The binder covers a mixed surface on a cysteine-rich CPCC domain-containing protein from Bacillales. Short strands present aromatic, aliphatic and acidic side chains, with a glycine-rich loop on one side and the end of the target chain on the other. The binder is an antibody Fv, a paired set of heavy and light variable domains.

Target sequence: MKREKCPCCGFPTIEERGIFDICELCYWEDDGQDDPNANEVWGGPNGNYSLTEARKNFKEHLIMYRDRRNIEK

Starting design: VH: QVQLVQSGAEVKKPGASVKVSCKASGYTFTNYYINWVRQAPGQGLEWIGVINPYIDKTWLDQKFKDRVTITVDKSTSTAYMELSSLRSEDTAVYYCARRDRSNTALYYWGQGTLVTVSS VL: EIVLTQSPATLSLSPGERATLSCRASESVERFFRTKLNWFQQKPGQPPKLLIHAASTLASGVPSRFSGSGSGTDFTLTISSLEPEDFAVYFCQQDIGVSKTFGGGTKVEIK

Co-folded model of the target and the binder:
């Protein structure tokens, strides 16, 4: 079965969009957020991160978080 | 001062429906999901579902998919959980809950609403 | 579905004693760097109170006598020296995916 693209990193790491699947590359937990709402903080599984910020963080250091030390454990 | 204030206790007959409200204050309502959890007397906690109040999208535990509707009213910052086709085993305290500011754990809880279903 | 099993069901202790509560998951609650295991305290007539998130991180306002440890499937909540207000029921809770699962609870009661 073809995997879906993670909305944060763009790689095919998600089995199905919108079921809280966790991307193995950037650690985005996918509640279904996408471009129409990318700037919003939804306050779900990704906490205070908007998708826009998560994408920026991924481009800068390959994870959705602001800092590798801040990865939620 | 985040607060979640729930509606009062309800007594219902089997087959009826109940709608519990959860009024939020002290934060931007659409920036946080609202979870619903119940607890039968002397029993553990059971997750019912969650709503994204920004886009009105819900996720429900499979056990409840056919009987629960979760909604919000953005203008009053209020979430609702409606449970239909009530049975005696639905007797429980129903809670709404919201995650912490800085992590995903449920830090803020409503005071609970006792729903009693008796024949 | 991830099942959480807490033991013992009841722990009878006196103030000042150390409490050790166990939570075992039927499968790992760790995803990559994240451990999705929380602990809650509940007293009669009150909602649950978050004590620990991410297995070991204390929630805001929780006294340092509470600590959490463990990884993978085996987790422990420790209360180093019981205070009178600590006699309550304790639940572990996992947060993998959209569904949340709670353990059956451990009642810590006064001897």
């Amino acid at each position: 079965m073809k995997r879906e693209k993670c909305p944060c990193c763009g790689f095919p790491t998600i089995e199905e969009r919108g079921i809280f699947d966790i991307c193995e590359l950037c650690y985005w937990e996918d509640d279904g957020q996408d471009d129409p709402n990318a700037n919003e903080v939804w306050g779900g599984p990704n906490g205070n991160y908007s998708l826009t910020e998560a994408r920026k963080n991924f481009k800068e250091h390959l994870i959705m978080y602001r800092d590798r030390r801040n990865i939620e454990k | 001062q985040v607060q979640l204030v729930q509606s009062g206790a309800e007594v219902k007959k089997p087959g009826a429906s109940v709608k519990v409200s959860c009024k939020a204050s002290g934060y931007t309502f659409t920036n946080y999901y609202i979870n619903w959890v119940r607890q039968a007397p002397g029993q553990g906690l059971e997750w019912i579902g969650v709503i994204n109040p920004y886009i009105d999208k819900t996720w429900l535990d499979q056990k409840f998919k056919d009987r629960v509707t979760i909604t919000v009213d953005k203008s009053t910052s209020t979430a609702y959980m409606e449970l239909s086709s009530l049975r005696s085993e639905d007797t429980a305290v129903y809670y709404c809950a919201r995650r912490d500011r800085s992590n995903t754990a449920l830090y803020y809880w409503g005071q609970g609403t006792l729903v009693t279903v008796s024949s | 579905e991830i099942v959480l099993t807490q033991s013992p069901a009841t722990l009878s202790l006196s103030p000042g004693e150390r409490a050790t509560l166990s939570c075992r998951a039927s499968e790992s609650v760790e995803r990559f760097f994240r451990t999705k295991l929380n602990w809650f305290q509940q007293k009669p007539g009150q909602p649950p109170k978050l004590l620990i998130h991410a297995a070991s991180t204390l929630a805001s306002g929780v006294p340092s006598r509470f600590s959490g440890s463990g990884s993978g499937t085996d987790f422990t909540l420790t209360i180093s020296s019981l205070e009178p207000e600590d006699f309550a029921v304790y639940f572990c809770q996992q947060d993998i995916g959209v569904s949340k699962t709670f353990g059956g609870g451990t009642k810590v009661e006064i001897k």

Binder residues carry H: or L: for the heavy or light chain, and target residues have no prefix. Numbering runs sequentially along each chain rather than following an antibody scheme. Every structure and outcome here is computed, so effects on binding are informed guesses, not measurements. Each mutant is built on the current lead, initially the starting design, and compared with it.

## Mutant 1

The swaps are H:Tyr33→Phe + H:Asn103→Ile. In CDR-H1, H:Tyr33 lies against Phe20, Asp31, Trp42, Gly44 and Pro45 and hydrogen-bonds to Asp31, while H:Asn103 in CDR-H3 only grazes Glu72.

The mutant ranks lower. H:Phe33 keeps only Phe20, H:Ile103 finds no steady partner, and H:Asn52 loses Trp42. The tyrosine hydroxyl may hold the ring in place through Asp31, though the second swap could also contribute.

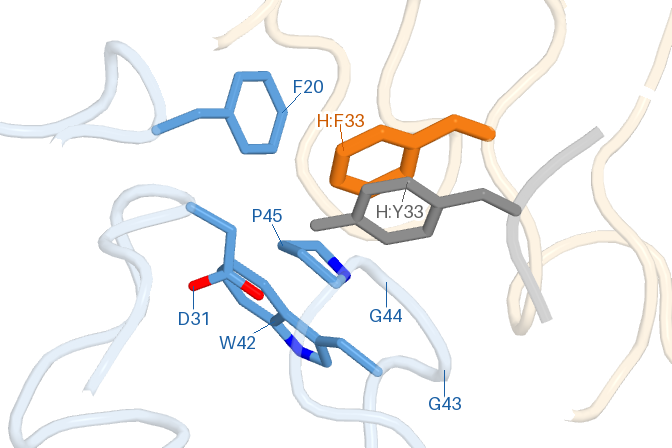
H:Tyr33→Phe beside Phe20, Asp31 and Trp42, with the old side chain gray, the new one orange and target residues blue. Dashes in these pictures mark polar contacts in a single prediction; the discussion ignores those that don't recur across predictions.

## Mutant 2

H:Asn31→Ser + H:Tyr33→Arg changes CDR-H1 twice. H:Asn31 shares a backbone hydrogen bond with Gly43, and H:Tyr33 bridges Phe20 and the glycine-rich loop.

This one ranks far lower, with no reliable placement on the target. Serine could in principle keep a backbone bond, so suspicion falls on replacing a flat ring with a flexible, charged arginine.

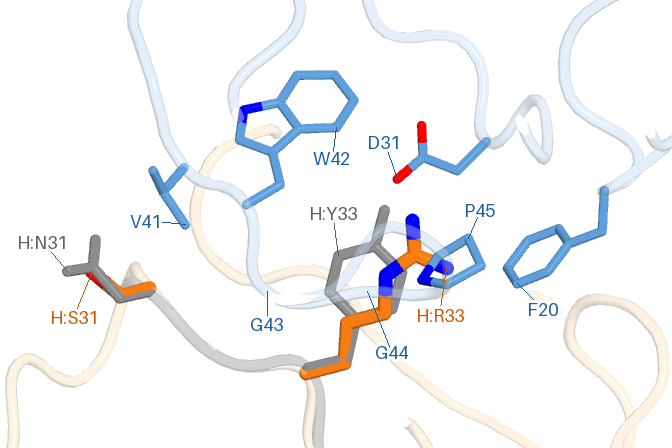
H:Asn31→Ser + H:Tyr33→Arg, laid onto the earlier pose near Phe20, Asp31, Trp42 and Gly43.

## Mutant 3

Next is H:Ser102→Asn + L:Arg31→Gly. H:Ser102 in CDR-H3 has no steady target contact, while L:Arg31 in CDR-L1 rests on Ile22.

The design falls far down the ranking, and its pose becomes uncertain. Glycine offers no side chain to cover Ile22 and may loosen the loop, although an effect of the asparagine cannot be excluded.

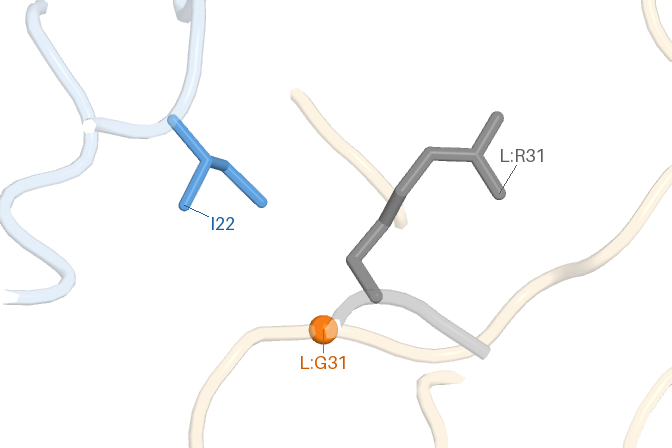
L:Arg31→Gly, laid onto the earlier pose beside Ile22.

## Mutant 4

In H:Arg99→His + L:Thr35→Tyr, the CDR-H3 arginine starts out hydrogen-bonded to Asn48 and the backbones of Gly43 and Gly47. L:Thr35 in CDR-L1 has a backbone bond with Lys73.

The pair ranks lower, and the binder shifts. H:His99 meets Phe20, and L:Tyr35 has no lasting contact. CDR-H1 gains bonds to Trp42 but loses those to Gly43 and the target's Asp31. The shift may unseat H:Tyr33, but either swap could cause it.

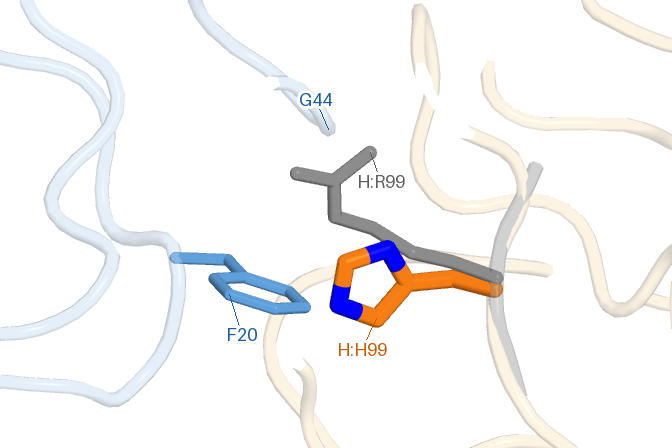
H:Arg99→His near Phe20 and Gly44, with the old binder laid onto the new pose.

## Mutant 5

H:Tyr33→Leu + L:Asp95→Ser replaces the ring between Phe20 and Trp42, along with a CDR-L3 aspartate that just brushes Glu29.

It ranks far lower, and no dependable complex emerges. Leucine is hydrophobic but lacks tyrosine's flat face and hydroxyl, so this site probably needs more than a greasy side chain. The serine's share is unknown.

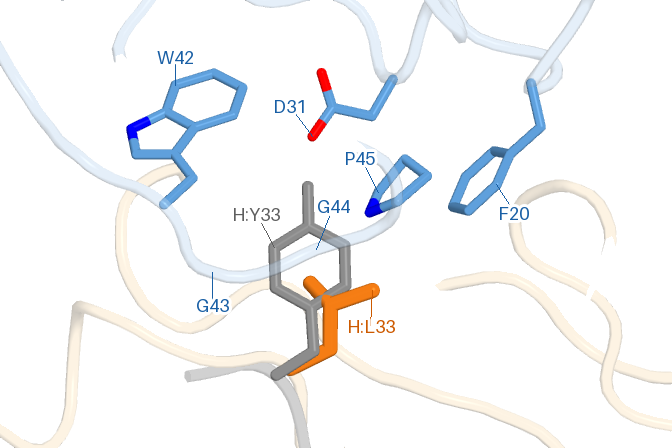
L:Asp95's partner swap, H:Tyr33→Leu, laid onto the earlier pose among Phe20, Asp31, Trp42 and Pro45.

## Mutant 6

H:Arg99→Tyr + L:Arg34→Gln removes two positive charges. H:Arg99 bonds to the glycine-rich loop. L:Arg34 in CDR-L1 forms a salt bridge with Glu29, hydrogen-bonds to Tyr65 and touches Glu72.

The ranking is essentially unchanged, and the current lead stays. L:Gln34 keeps only the Tyr65 bond, H:Tyr99 has no steady contact, and H:Thr104 loses Pro45. The contacts do not explain why these losses cost so little, but neither arginine looks indispensable.

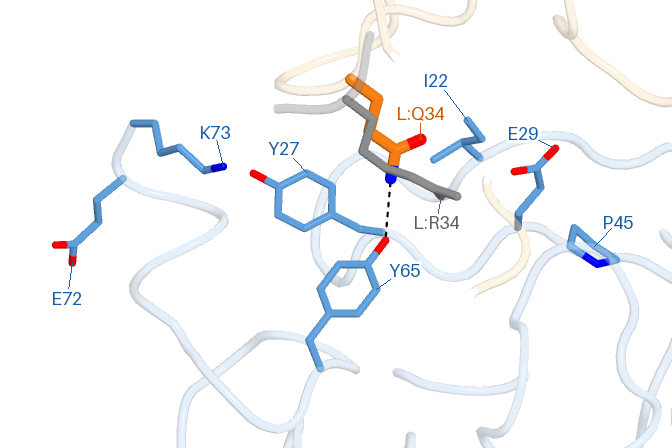
L:Arg34→Gln among Tyr27, Glu29, Tyr65 and Glu72.

## Mutant 7

H:Trp59→Val + L:Phe32→Asn trades away an aromatic on each chain. H:Trp59 in CDR-H2 covers Phe20 and Asp31 and bonds to the Gly18 backbone. L:Phe32 in CDR-L1 lies across Ile22, Cys23, Glu24 and Tyr27.

The result ranks far lower and cannot be placed with confidence. Both replacements are smaller and probably leave hydrophobic surface uncovered, but their effects cannot be separated.

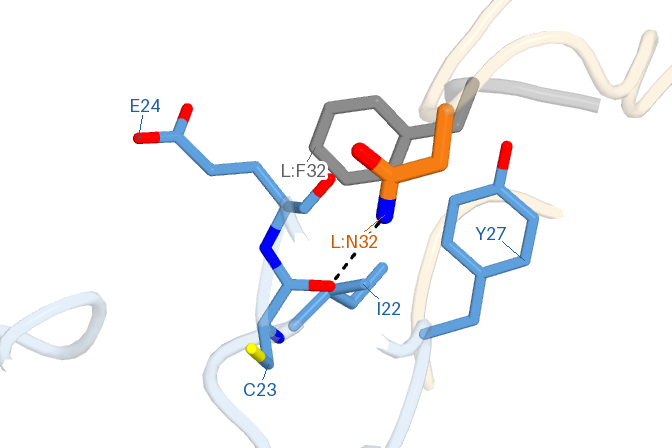
L:Phe32→Asn beside Ile22, Cys23, Glu24 and Tyr27.

## Mutant 8

With H:Tyr33→Ile + L:Phe32→Gly, the heavy chain gives up its ring near Trp42, and the light chain a ring on Ile22 and Tyr27.

Again the design ranks far lower, with its position unresolved. Branched isoleucine cannot bond to Asp31, and glycine leaves nothing to pack. Either loss could be responsible.

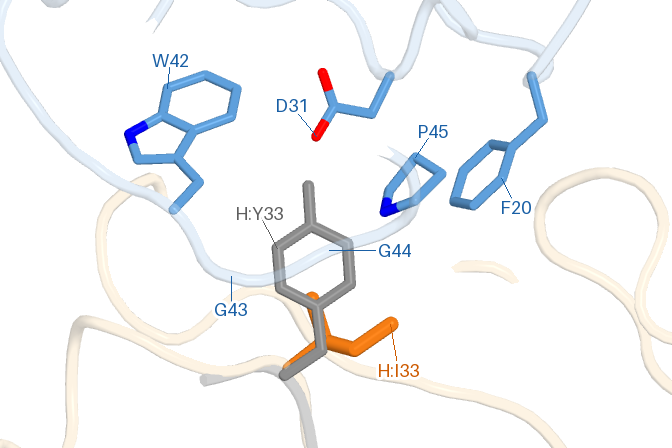
H:Tyr33→Ile, laid onto the earlier pose near Phe20, Asp31, Trp42 and Pro45.

## Mutant 9

H:Asn31→Arg + L:Arg31→Lys alters the residue whose backbone bonds to Gly43 and the one that leans on Ile22.

This mutant ranks higher and becomes the current lead, carrying both swaps forward. H:Arg31 keeps the backbone bond, and L:Lys31 still meets Ile22, so contacts alone do not explain the gain. Added positive charge near Glu40 is one possibility.

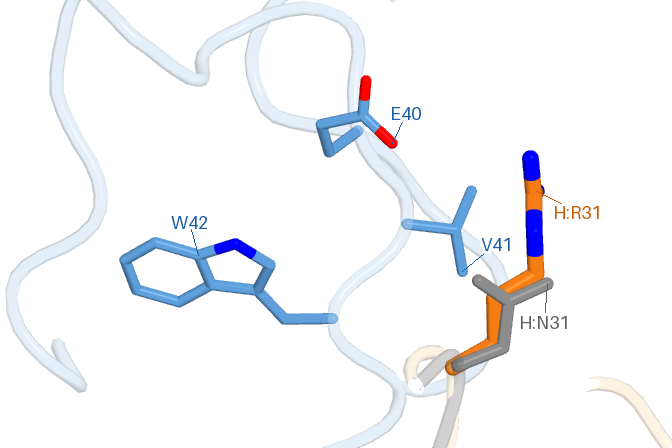
H:Asn31→Arg beside Glu40, Val41 and Trp42.

## Mutant 10

The swaps here are H:Trp59→Ser + L:Thr35→Trp. The tryptophan at H:59 spans Gly18, Phe20 and Asp31, while L:Thr35 now only skims Lys73.

The ranking drops sharply, and no trustworthy pose remains. Like valine earlier, serine probably cannot replace the broad indole ring. A bulky residue at L:35 may also hurt, as the tyrosine there was part of a lower-ranked mutant too.

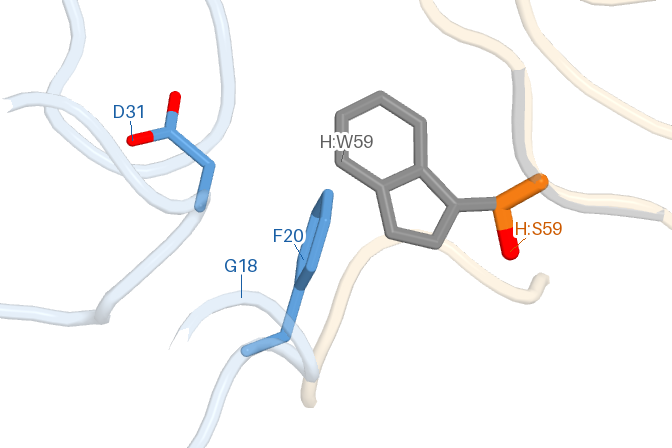
H:Trp59→Ser, laid onto the earlier pose by Gly18, Phe20 and Asp31.

## Mutant 11

L:Lys36→Trp + L:Gly97→Lys affects the surroundings of Glu29. L:Lys36 in CDR-L1 forms a salt bridge with it, and L:Gly97 in CDR-L3 lightly touches it and Phe20.

This combination ranks far lower, without a convincing docked structure. Tryptophan cannot make the salt bridge, and both larger side chains may crowd the site.

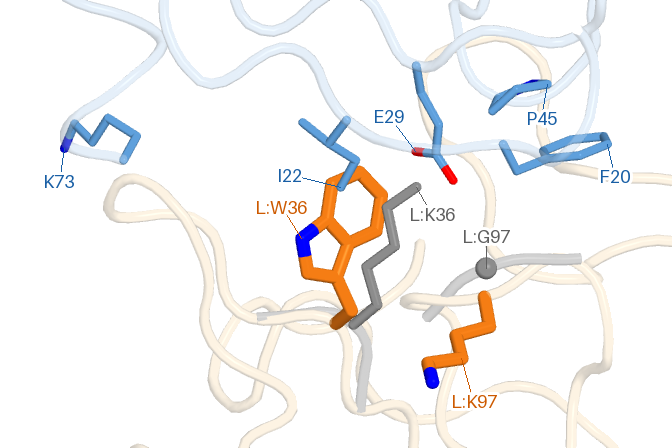
L:Lys36→Trp + L:Gly97→Lys near Phe20, Ile22 and Glu29.

## Mutant 12

In H:Tyr32→Asn + L:Arg34→Ile, the CDR-H1 tyrosine has only glancing contact with Trp42, Gly43 and Asn48. L:Arg34 bonds to Glu29, Tyr65 and the Tyr27 backbone, but also sits near the like-charged Lys73.

The design ranks higher, and both swaps enter the current lead. H:Asn32 makes a backbone bond with Trp42, H:Tyr33 adds one with Gly43, and H:Arg31 reaches Val41. L:Ile34 settles on Tyr27. A closer backbone fit and relief from charge repulsion may together outweigh the lost salt bridge.

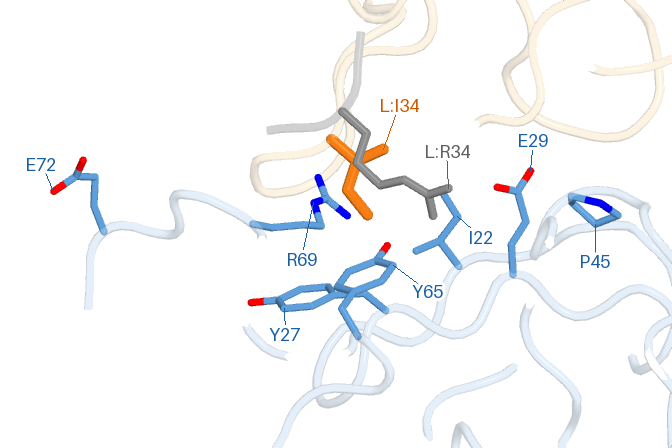
L:Arg34→Ile among Ile22, Tyr27, Glu29 and Tyr65.

## Mutant 13

H:Tyr54→Ile + L:Ile34→Arg changes a CDR-H2 ring lying on Glu40 and Trp42, and restores arginine where isoleucine touches Tyr27.

It ranks lower. H:Ile54 keeps both neighbors. L:Arg34 bonds to Tyr65 and the Tyr27 backbone and touches Ile71, but does not recover the Glu29 salt bridge. An unpaired charge could be costly here, as could the smaller surface at H:54.

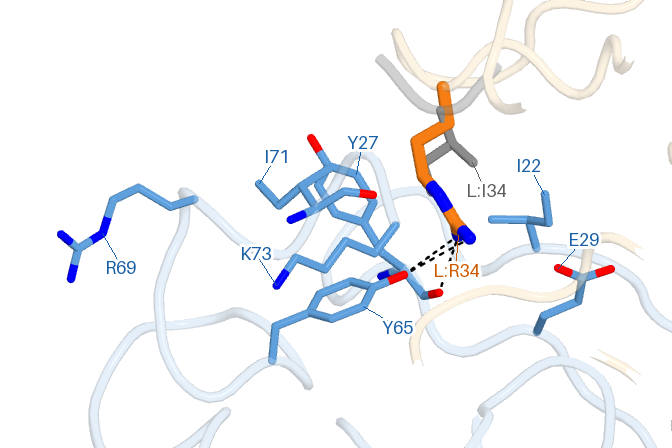
L:Ile34→Arg near Tyr27, Glu29, Tyr65 and Ile71.

## Mutant 14

L:Phe33→Pro + L:Ile34→Tyr replaces neighbors in CDR-L1. Both touch Tyr27, and the phenylalanine also meets Ile71.

The pair ranks higher and takes over as the current lead. L:Pro33 preserves its predecessor's contacts. L:Tyr34 nestles among Ile22, Tyr27, Glu29, Tyr65, Glu72 and Lys73, hydrogen-bonding to Tyr65 and the Tyr27 backbone. H:Arg99 gains a salt bridge with Glu72, while L:Phe32 loses Ile22 and Glu24. Tyrosine seems to combine packing and polar bonds without a charge, and proline may help by stiffening the loop.

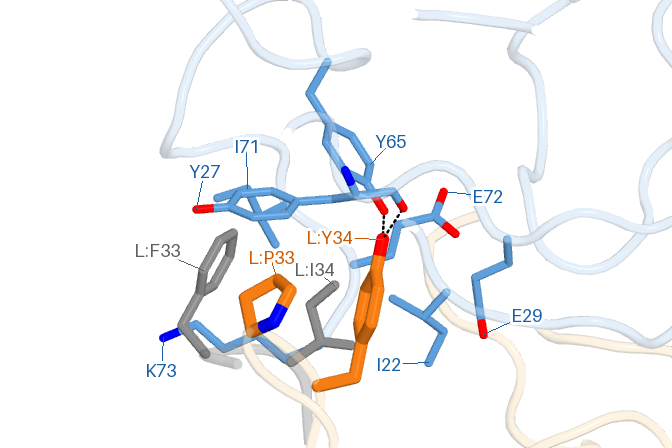
L:Phe33→Pro + L:Ile34→Tyr among Tyr27, Glu29, Tyr65, Ile71 and Lys73.

## Mutant 15

H:Arg31→Asn + H:Ile55→Asp restores the original residue beside Val41 and Gly43, and puts an acid where CDR-H2 rests on Trp42.

This one ranks lower. H:Asn31 keeps the same contacts, but H:Asp55 hardly reaches Trp42. H:Tyr54 switches its hydrogen bond from Glu40 to Asn37, and H:Arg99 loses Glu72. Weaker packing and a more negative binder near Glu40 are both plausible causes.

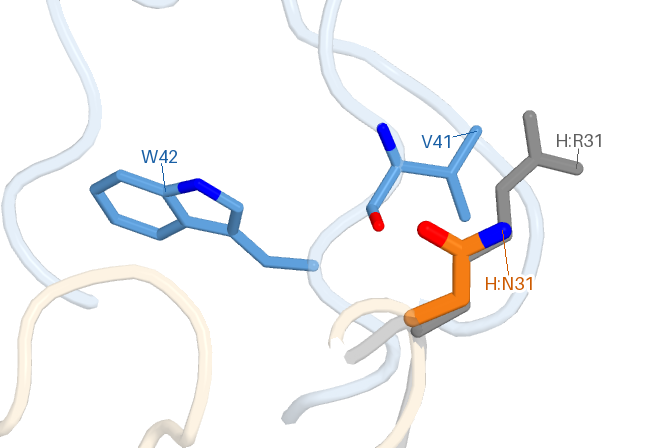
H:Arg31→Asn beside Val41 and Trp42.

## Mutant 16

H:Tyr54→Met + H:Ser102→Arg replaces the tyrosine that bonds to Glu40 and covers Trp42, along with a serine at the fringe of Glu72.

The mutant ranks far lower, and the binder moves. H:Met54 lands on Ile22, Glu24 and Tyr27, while H:Arg102 pairs with Glu16. H:Tyr33 loses its Gly43 bond and L:Tyr34 leaves Tyr65. The new contacts apparently do not compensate, and either swap might drive the move.

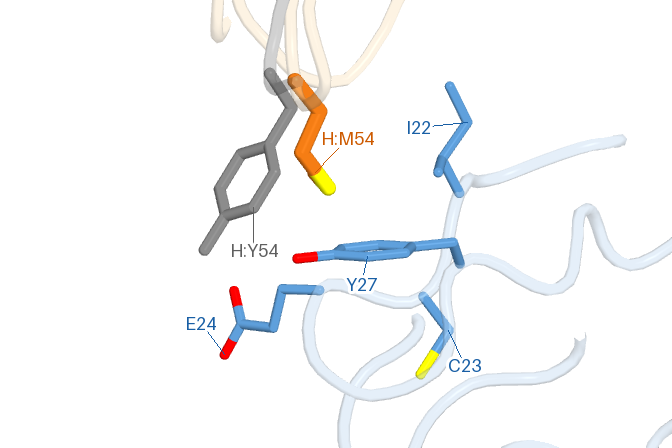
H:Tyr54→Met near Ile22, Glu24 and Tyr27, with the old binder laid onto the new pose.

## The overall best design

Mutant 14 ranks far higher than the start and has a confidently predicted interface. It carries H:Asn31→Arg + H:Tyr32→Asn + L:Arg31→Lys + L:Phe33→Pro + L:Arg34→Tyr.

Final design: VH: QVQLVQSGAEVKKPGASVKVSCKASGYTFTRNYINWVRQAPGQGLEWIGVINPYIDKTWLDQKFKDRVTITVDKSTSTAYMELSSLRSEDTAVYYCARRDRSNTALYYWGQGTLVTVSS VL: EIVLTQSPATLSLSPGERATLSCRASESVEKFPYTKLNWFQQKPGQPPKLLIHAASTLASGVPSRFSGSGSGTDFTLTISSLEPEDFAVYFCQQDIGVSKTFGGGTKVEIK

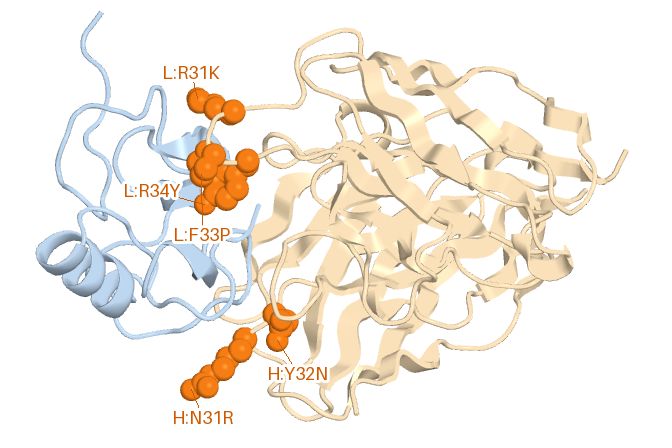
The whole final complex, with the target pale blue, the binder pale orange and side chains that differ from the start as orange spheres.

## What this target wants

Because the swaps come in pairs, preferences at single positions remain inferences. On the heavy chain, the predictions favor tyrosine at H:33 and tryptophan at H:59, covering Phe20 and bonding to Asp31 and Gly18 respectively. Around Trp42 they favor tyrosine at H:54 and a hydrophobic residue at H:55. Arginine at H:31 and asparagine at H:32 suit a close backbone fit to the glycine-rich loop.

On the light chain, they favor phenylalanine, proline and tyrosine at L:32, L:33 and L:34 around Tyr27, with the tyrosine reaching Tyr65. Lysines suit L:31, by Asp21 and Ile22, and L:36, by Glu29. Not every salt bridge is needed, since L:34 does well uncharged.

The predictions argue against replacing the aromatics at H:33, H:54, H:59 or L:32, putting glycine at L:31 or an acid at H:55, and adding bulk at L:35, L:36 or L:97.